User: What surface does this minibinder cover on the HTH gntR-type domain-containing protein from Alphaproteobacteria?

Target: MKSERVVLIREHVRKAIESGAIGVGQKLPTERELAAQFDVPRSAVRAAIVPLEFAGIVKREVGRGTYVLAPMARQAPQGDEEVDASPTDLLDAAMSCYPAICEVAALRATRADLQAIEECLGRVEAARDNEEYRRHDAAFHMAIARATHNRLLVELNAVIDRALGRMHWGDIELIEGDFHDHRLIFEALMKRNADLARRRMVAHLAGARMVVASHAAAPNP

Starting binder: MSLSGRIREEAEALFAEVEADPALQARFERELARAIREAGVEDDPAMMENFRRLHVRVFMPRQRR

Predicted structure:
């Protein structure tokens, strides 16, 4: 499959949204319909739509289709460079930062910090869907970053957190692998075991990466 | 029921499916052992159990394609 077709599909969809041919709250043609229209595999259509999801232009709702979001997401489209952003890139960034943040937090967290982390953990464990899970997962990582008492580490976490929070994870079911890991990471923080906290965060992100890789590399259904 | 509770039930059902087919079980255990080593969780039984639960959910869709 050539990347030129992926770009053509993406530009077709983007222009339809910009022109108003597909309005806010309206559905895109299905992946099957777009694949037939452009004579490409469904995986090429999926590859074309992922950057639009990442940019917040559309939202995939499992079992219901892909919908155009509110105009506030429009600040993200910047031509073909948006194609290069991926969930894999964002998880690589998290892998570079989150384990070290966890290590520092284990050494510096106050009792109040640990309580705040535990509250976020409770919300993660009680989450009922992927959107709720992702919101509380972001809060959990941010609470750990605050526990470092280092404003630069908090800002670093915030940059990555915003990028991860904008991703539409509808076809990537990260929540199944992650929620019990959070409690184990928290337990390492409670014990002040910096190395264990770091290693558990590495393993946690490795699990998320495995899920993302399995979906991105999936063959034709 | 919470999402975590549903996920646990789904994983148990997938484990039962894997265990019912010896060839499938052999492949699963082999791939899981590799994933555990790459993630560095051999010395952490609790994380290993979580990784096993995650891995069966990644493994089974590939077998059904």
């Amino acid at each position: 499959m050539k990347s030129e077709r992926v770009v053509l599909i993406r530009e077709h969809v983007r222009k339809a949204i910009e022109s108003g041919a597909i309005g806010v709250g309206q559905k895109l043609p299905t992946e099957r319909e777009l694949a037939a229209q452009f004579d490409v595999p469904r995986s090429a259509v999926r590859a074309a739509i992922v950057p639009l999801e990442f940019a917040g232009i559309v939202k995939r709702e499992v079992g219901r289709g892909t919908y155009v979001l509110a105009p506030m997401a429009r600040q993200a489209p910047q031509g073909d460079e948006e194609v290069d952003a991926s969930p894999t890139d964002l998880l690589d960034a998290a892998m570079s930062c989150y384990p070290a943040i966890c290590e520092v937090a284990a050494l510096r967290a106050t009792r109040a910090d640990l309580q705040a982390i535990e509250e976020c953990l409770g919300r993660v464990e009680a989450a009922r869907d992927n959107e709720e899970y992702r919101r509380h997962d972001a809060a959990f990582h941010m609470a750990i970053a605050r526990a470092t008492h280092n404003r630069l580490l908090v800002e670093l976490n915030a940059v990555i957190d915003r990028a991860l929070g904008r991703m539409h994870w509808g076809d990537i079911e990260l929540i199944e692998g992650d929620f019990h890991d959070h409690r184990l990471i928290f337990e390492a923080l409670m014990k002040r075991n910096a190395d264990l906290a770091r290693r558990r965060m590495v393993a946690h992100l490795a699990g998320a990466r495995m899920v993302v890789a399995s979906h991105a590399a999936a063959p034709n259904p | 029921m919470s999402l975590s509770g549903r996920i646990r039930e789904e994983a148990e059902a997938l484990f039962a499916e894997v265990e019912a087919d010896p060839a499938l079980q052999a492949r699963f255990e082999r791939e899981l052992a590799r994933a555990i080593r790459e993630a560095g969780v051999e010395d952490d039984p609790a994380m290993m159990e979580n990784f096993r639960r995650l891995h069966v959910r990644v493994f089974m869709p590939r077998q059904r394609r």

Reply: It covers neighbouring loops and helices. Binder helix 1 lies against the target loops around A127 and F179, while helix 3 crosses the target's D181 and L184 and follows its helix from R200 to S214. All structures and outcomes here come from comparing computed models, not from measurements.

User: What happens with S to T at position 2, S to A at 4 and D to Q at 44?

Reply: Predicted binding is far weaker, with no reliable placement. The binder's loop residue S2 grazes the target, S4 in helix 1 meets target F179, and loop residue D44 forms a salt bridge with target R200. Neutralising that aspartate may hurt, though the changes are not separated.

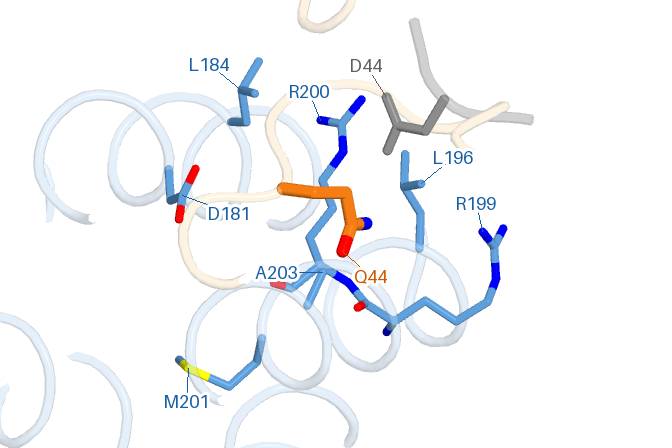
D to Q at position 44 near target R200, overlaid on the earlier pose, with the old side chain gray, the new orange and target residues blue. Dashes in these pictures mark polar contacts in a single prediction; only those that persist from model to model count as bonds in the text.

User: And R to I at position 53, V to I at 58 and R to A at 65?

Reply: Computed binding holds steady, so the starting design remains the template. In helix 3, I53 reaches target F179, and I58 covers target M210, V211 and S214 as valine does. The tail lets go of target A218 and P219, so gains and losses may cancel.

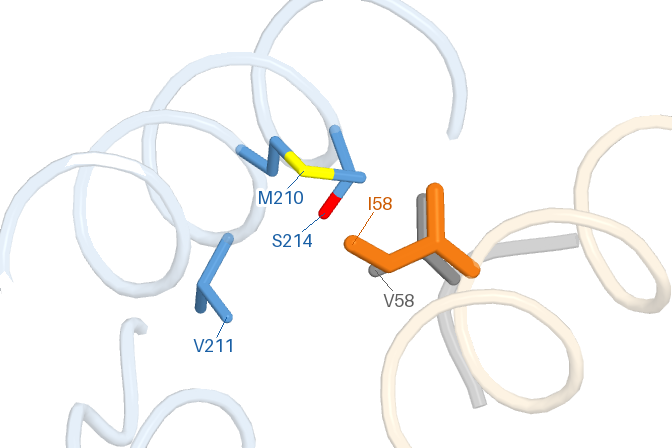
V to I at position 58, beside target M210, V211 and S214.

User: What about L to D at position 3, N to L at 50 and F to S at 51?

Reply: This candidate is far less likely to bind, by the model, and its position is uncertain. The template's L3, in helix 1, rests against target R128, D129 and I175. In helix 3, N50 hydrogen-bonds to target D181 and F51 covers target G207 and M210. Swapping polar and nonpolar character plausibly spoils these matches.

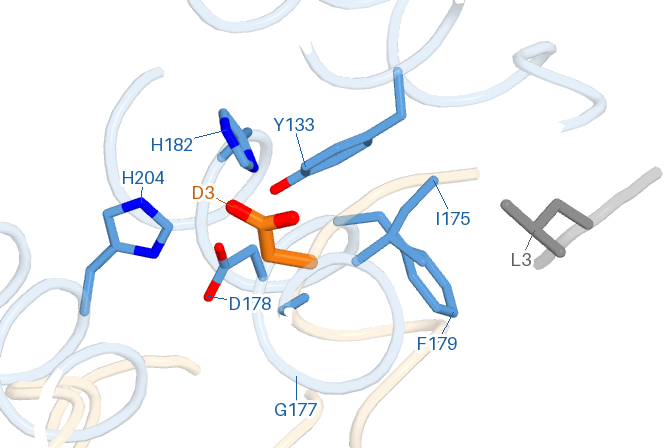
L to D at position 3, overlaid on the earlier pose near target Y133, I175 and D178.

User: Suppose we take I to N at position 7, M to F at 47 and F to L at 51?

Reply: Computed binding drops sharply, leaving no dependable pose. Binder I7, in helix 1, touches target I175 and E176, while M47, in helix 3, fits among target D181, L184, R200 and A203. A rigid ring may fit there less well than flexible methionine.

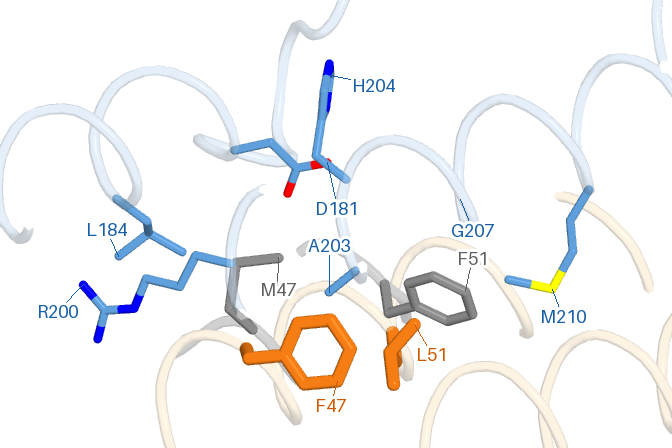
M to F at position 47 and F to L at 51, with target L184, R200 and M210.

User: How about L to D at position 14, M to A at 48, N to S at 50 and P to M at 61?

Reply: Predicted binding is stronger, and this becomes the template. Binder S50 keeps the hydrogen bond to target D181 but no longer leans on H180. Positions 14 and 48 make no lasting target contact, and M61 in helix 3 only brushes the surface. Binder A11 now reaches target F179, and binder M47 reaches target H204. The helices may settle better, but no single change earns the credit.

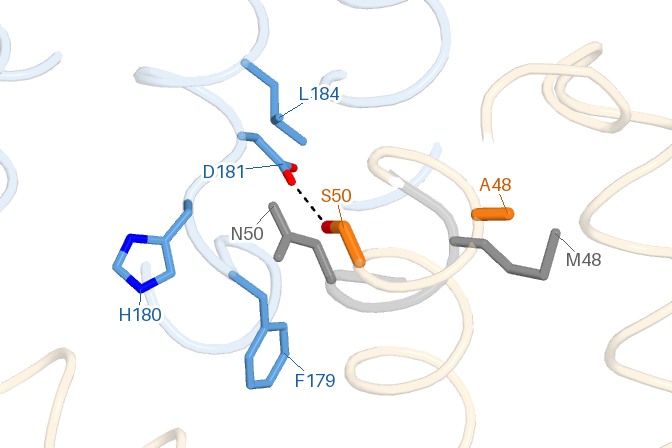
N to S at position 50 and M to A at 48, with target H180 and D181.

User: What follows from R to K at position 8, G to Y at 40, R to L at 53 and M to K at 61?

Reply: The model makes binding much less likely and offers no trustworthy arrangement. In the template, R8 in helix 1 hydrogen-bonds to target H180, and R53 lies on target F179. Those contacts may suffer, or tyrosine may strain the binder's loop near target R199.

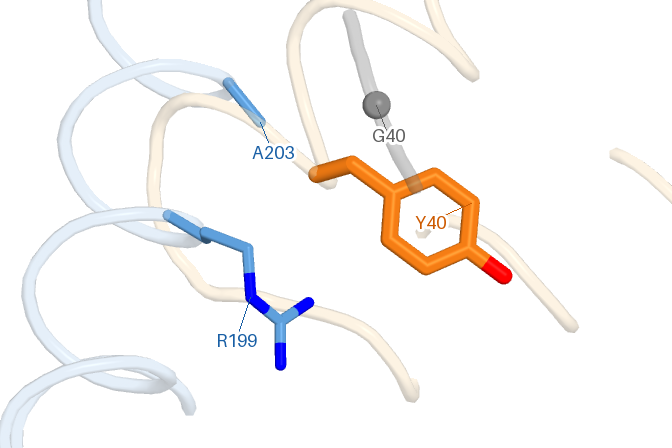
G to Y at position 40, overlaid on the earlier pose near target R199 and A203.

User: And L to K at position 3, A to M at 39 and L to W at 54?

Reply: Computed binding goes down. Binder K3 retains leucine's backbone hydrogen bond to target A127 and adds a salt bridge to E173. M39, in helix 2, reaches target A203 and A206. In helix 3, W54 gives up target F179 and M210 but hydrogen-bonds to G177 and D181. These seemingly useful contacts do not explain the decline.

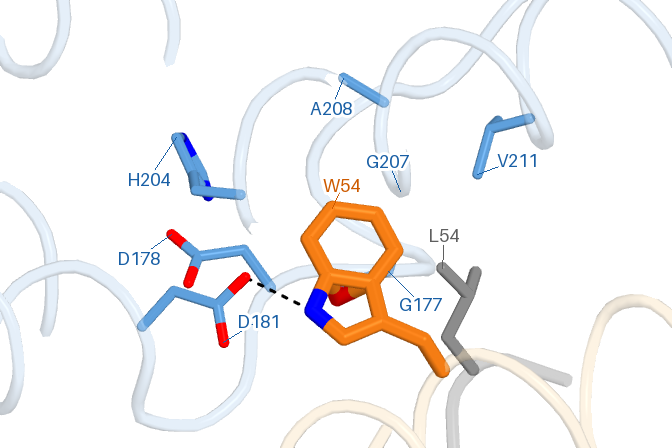
L to W at position 54, among target G177, D181, H204 and V211.

User: What about S to T at position 2, L to E at 3, A to G at 39 and D to G at 44?

Reply: Predicted binding weakens greatly, with no convincing placement. Binder E3 would bring negative charge near target D129, and G44 cannot pair with target R200. The glycines may also loosen the fold.

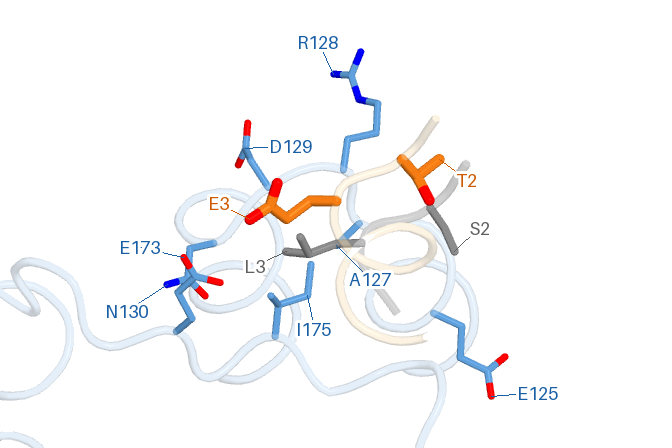
L to E at position 3 and S to T at 2, near target A127, R128 and D129.

User: How does the binder fare with R to Y at position 6, A to V at 39, D to E at 44 and L to T at 54?

Reply: It is about as likely to bind, by the model, so the template stays. The pose shifts, and position 6 in helix 1 trades a salt bridge with target E173 for packing against target V50, P51 and F54. Binder T54 hydrogen-bonds to the backbone of target G177, while V39 remains peripheral. Binder E44 preserves the bridge to target R200, suggesting that charge matters more than length there.

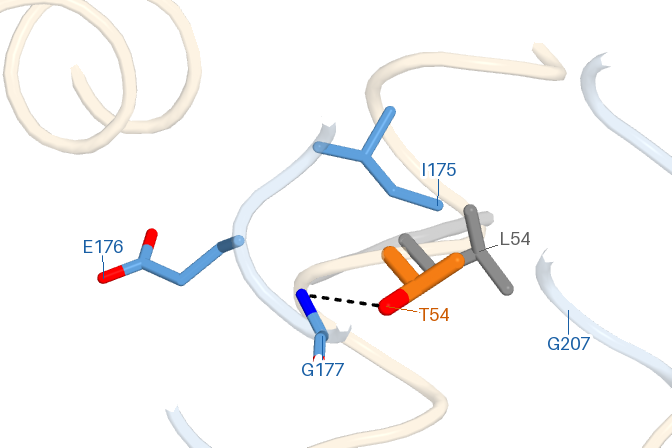
L to T at position 54 near target I175, G177 and G207, with the old binder overlaid on the new pose.

User: And L to V at position 3, D to N at 44 and L to I at 54?

Reply: Computed binding falls steeply, and no clear pose emerges. Asparagine resembles aspartate but lacks the charge that complements target R200. Valine and isoleucine branch nearer the backbone than leucine, which may also disturb helix packing.

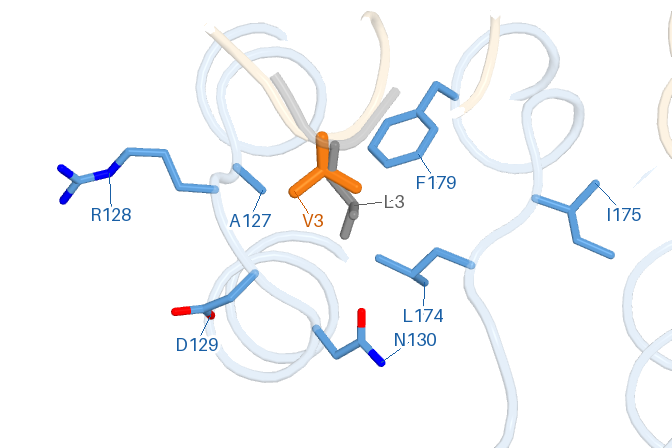
L to V at position 3, near target A127, D129 and I175.

User: What do R to F at position 8 and E to D at 38 do?

Reply: Computed binding goes up, and both enter the template. Binder F8 replaces arginine's hydrogen bond to target H180 with packing against both F179 and H180. Position 38, in helix 2, has no stable target contact before or after, so contact between rings is the likelier explanation, though it is not isolated.

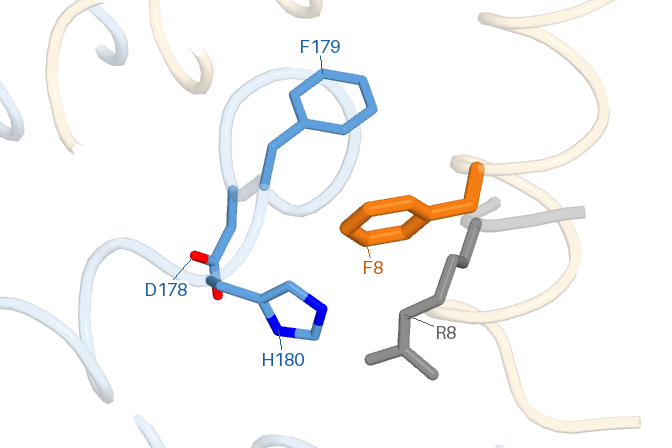
R to F at position 8, beside target D178, F179 and H180.

User: What about L to T at position 3, H to R at 55 and R to L at 57?

Reply: Predicted binding is much weaker. The binder shifts, T3 loses leucine's hold on the target's A127 loop, and binder F8 leaves target H180. In helix 3, R55 gains packing on target M210 and position 57 moves from target F179 to I175, apparently without compensating.

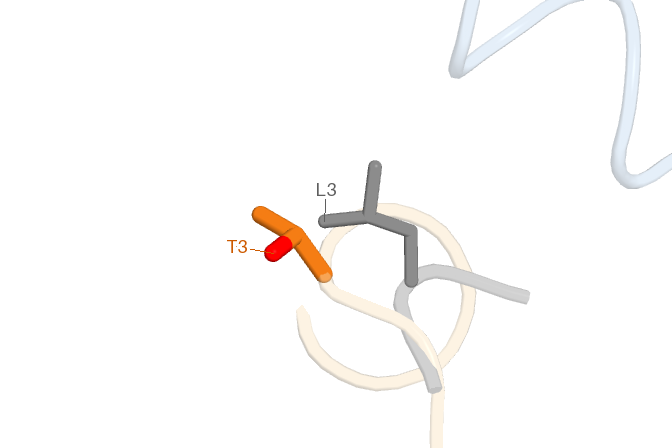
L to T at position 3, with the old binder overlaid on the new pose.

User: Suppose we take L to G at position 3, F to W at 8, F to V at 51 and L to M at 54?

Reply: By the model, this candidate is far less likely to bind. In a shifted pose, binder G3 and V51 lose steady contact. W8 keeps target H180 and M54 keeps target G177, but both leave target F179, as do binder A11 and R53. Uncovering that ring and releasing the target's A127 loop probably both contribute.

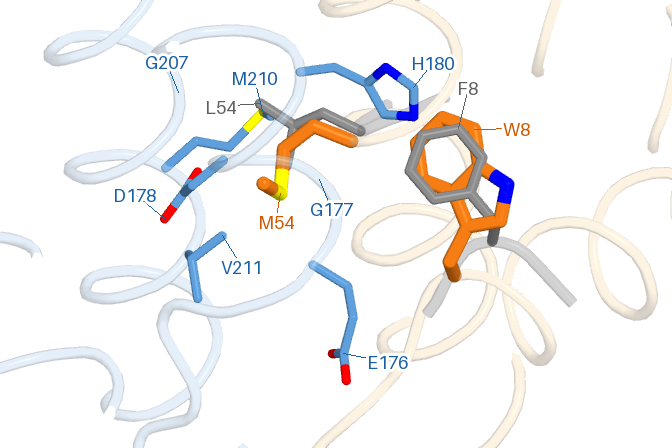
L to M at position 54 and F to W at 8, with target G177, H180 and V211.

User: And I to A at position 7, V to A at 41 and F to I at 51?

Reply: Predicted binding strengthens, making this the template. Binder A7 keeps target F179 but releases I175 and E176, loop residue A41 sits clear, and I51 leaves target M210. Meanwhile, binder L3 gains target Y133, and binder S4 hydrogen-bonds to the backbone of target D178. Smaller side chains may together let helix 1 seat better.

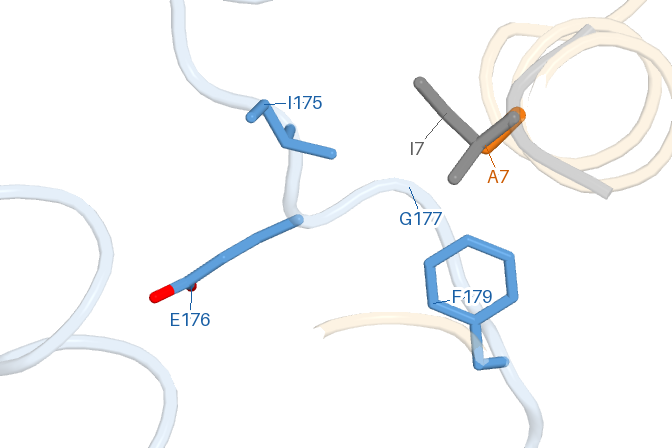
I to A at position 7, near target I175, E176 and F179.

User: How about A to D at position 11, D to N at 44, M to Y at 47 and R to H at 53?

Reply: Computed binding goes far down, with no reliable complex. Binder D11 would put a charge from helix 1 against target F179, which binder R53 also covers. N44 forfeits the salt bridge to target R200, and Y47 may crowd methionine's site. Any of these could contribute.

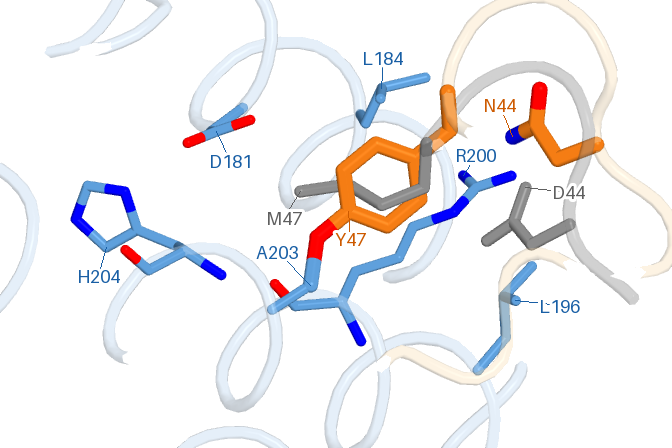
M to Y at position 47 and D to N at 44, near target L184, R200 and H204.

User: Which design comes out best, and what does this target want?

Reply: The best is the template that includes I to A at position 7, with far stronger predicted binding than the start and a confidently modelled interface.

Final binder: MSLSGRAFEEAEADFAEVEADPALQARFERELARAIRDAGAEDDPAMAESIRRLHVRVFMMRQRR

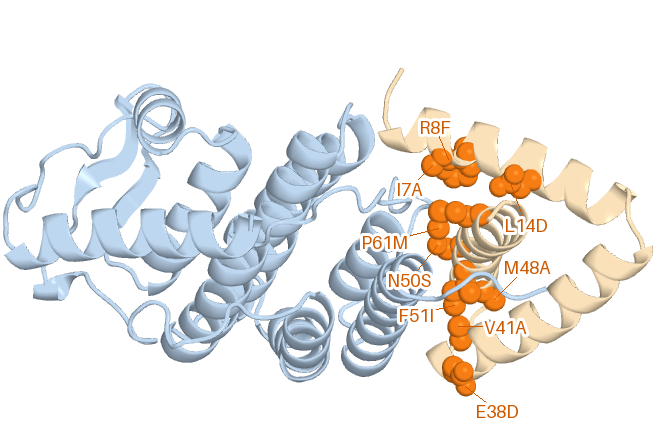
The final complex, with the target pale blue, the binder pale orange and side chains that differ from the start as orange spheres.

The predictions favor leucine at binder position 3, with its backbone bonded to target A127 and its side chain against target Y133. They favor surrounding target F179 with small A7 and A11, aromatic F8, and the longer R53 and L54. Small polar S4 and S50 supply hydrogen bonds to target D178 and D181, respectively. Along the target's helices, they favor an acid at binder position 44 facing target R200, flexible methionine at 47, and nonpolar side chains at 54 and 58 against target M210 and V211. Position 51 need not be aromatic.

Because the changes come in groups, the warnings are inferences: the predictions disfavor replacing binder L3, removing the charge at 44, putting a ring at 47, or uncovering target F179.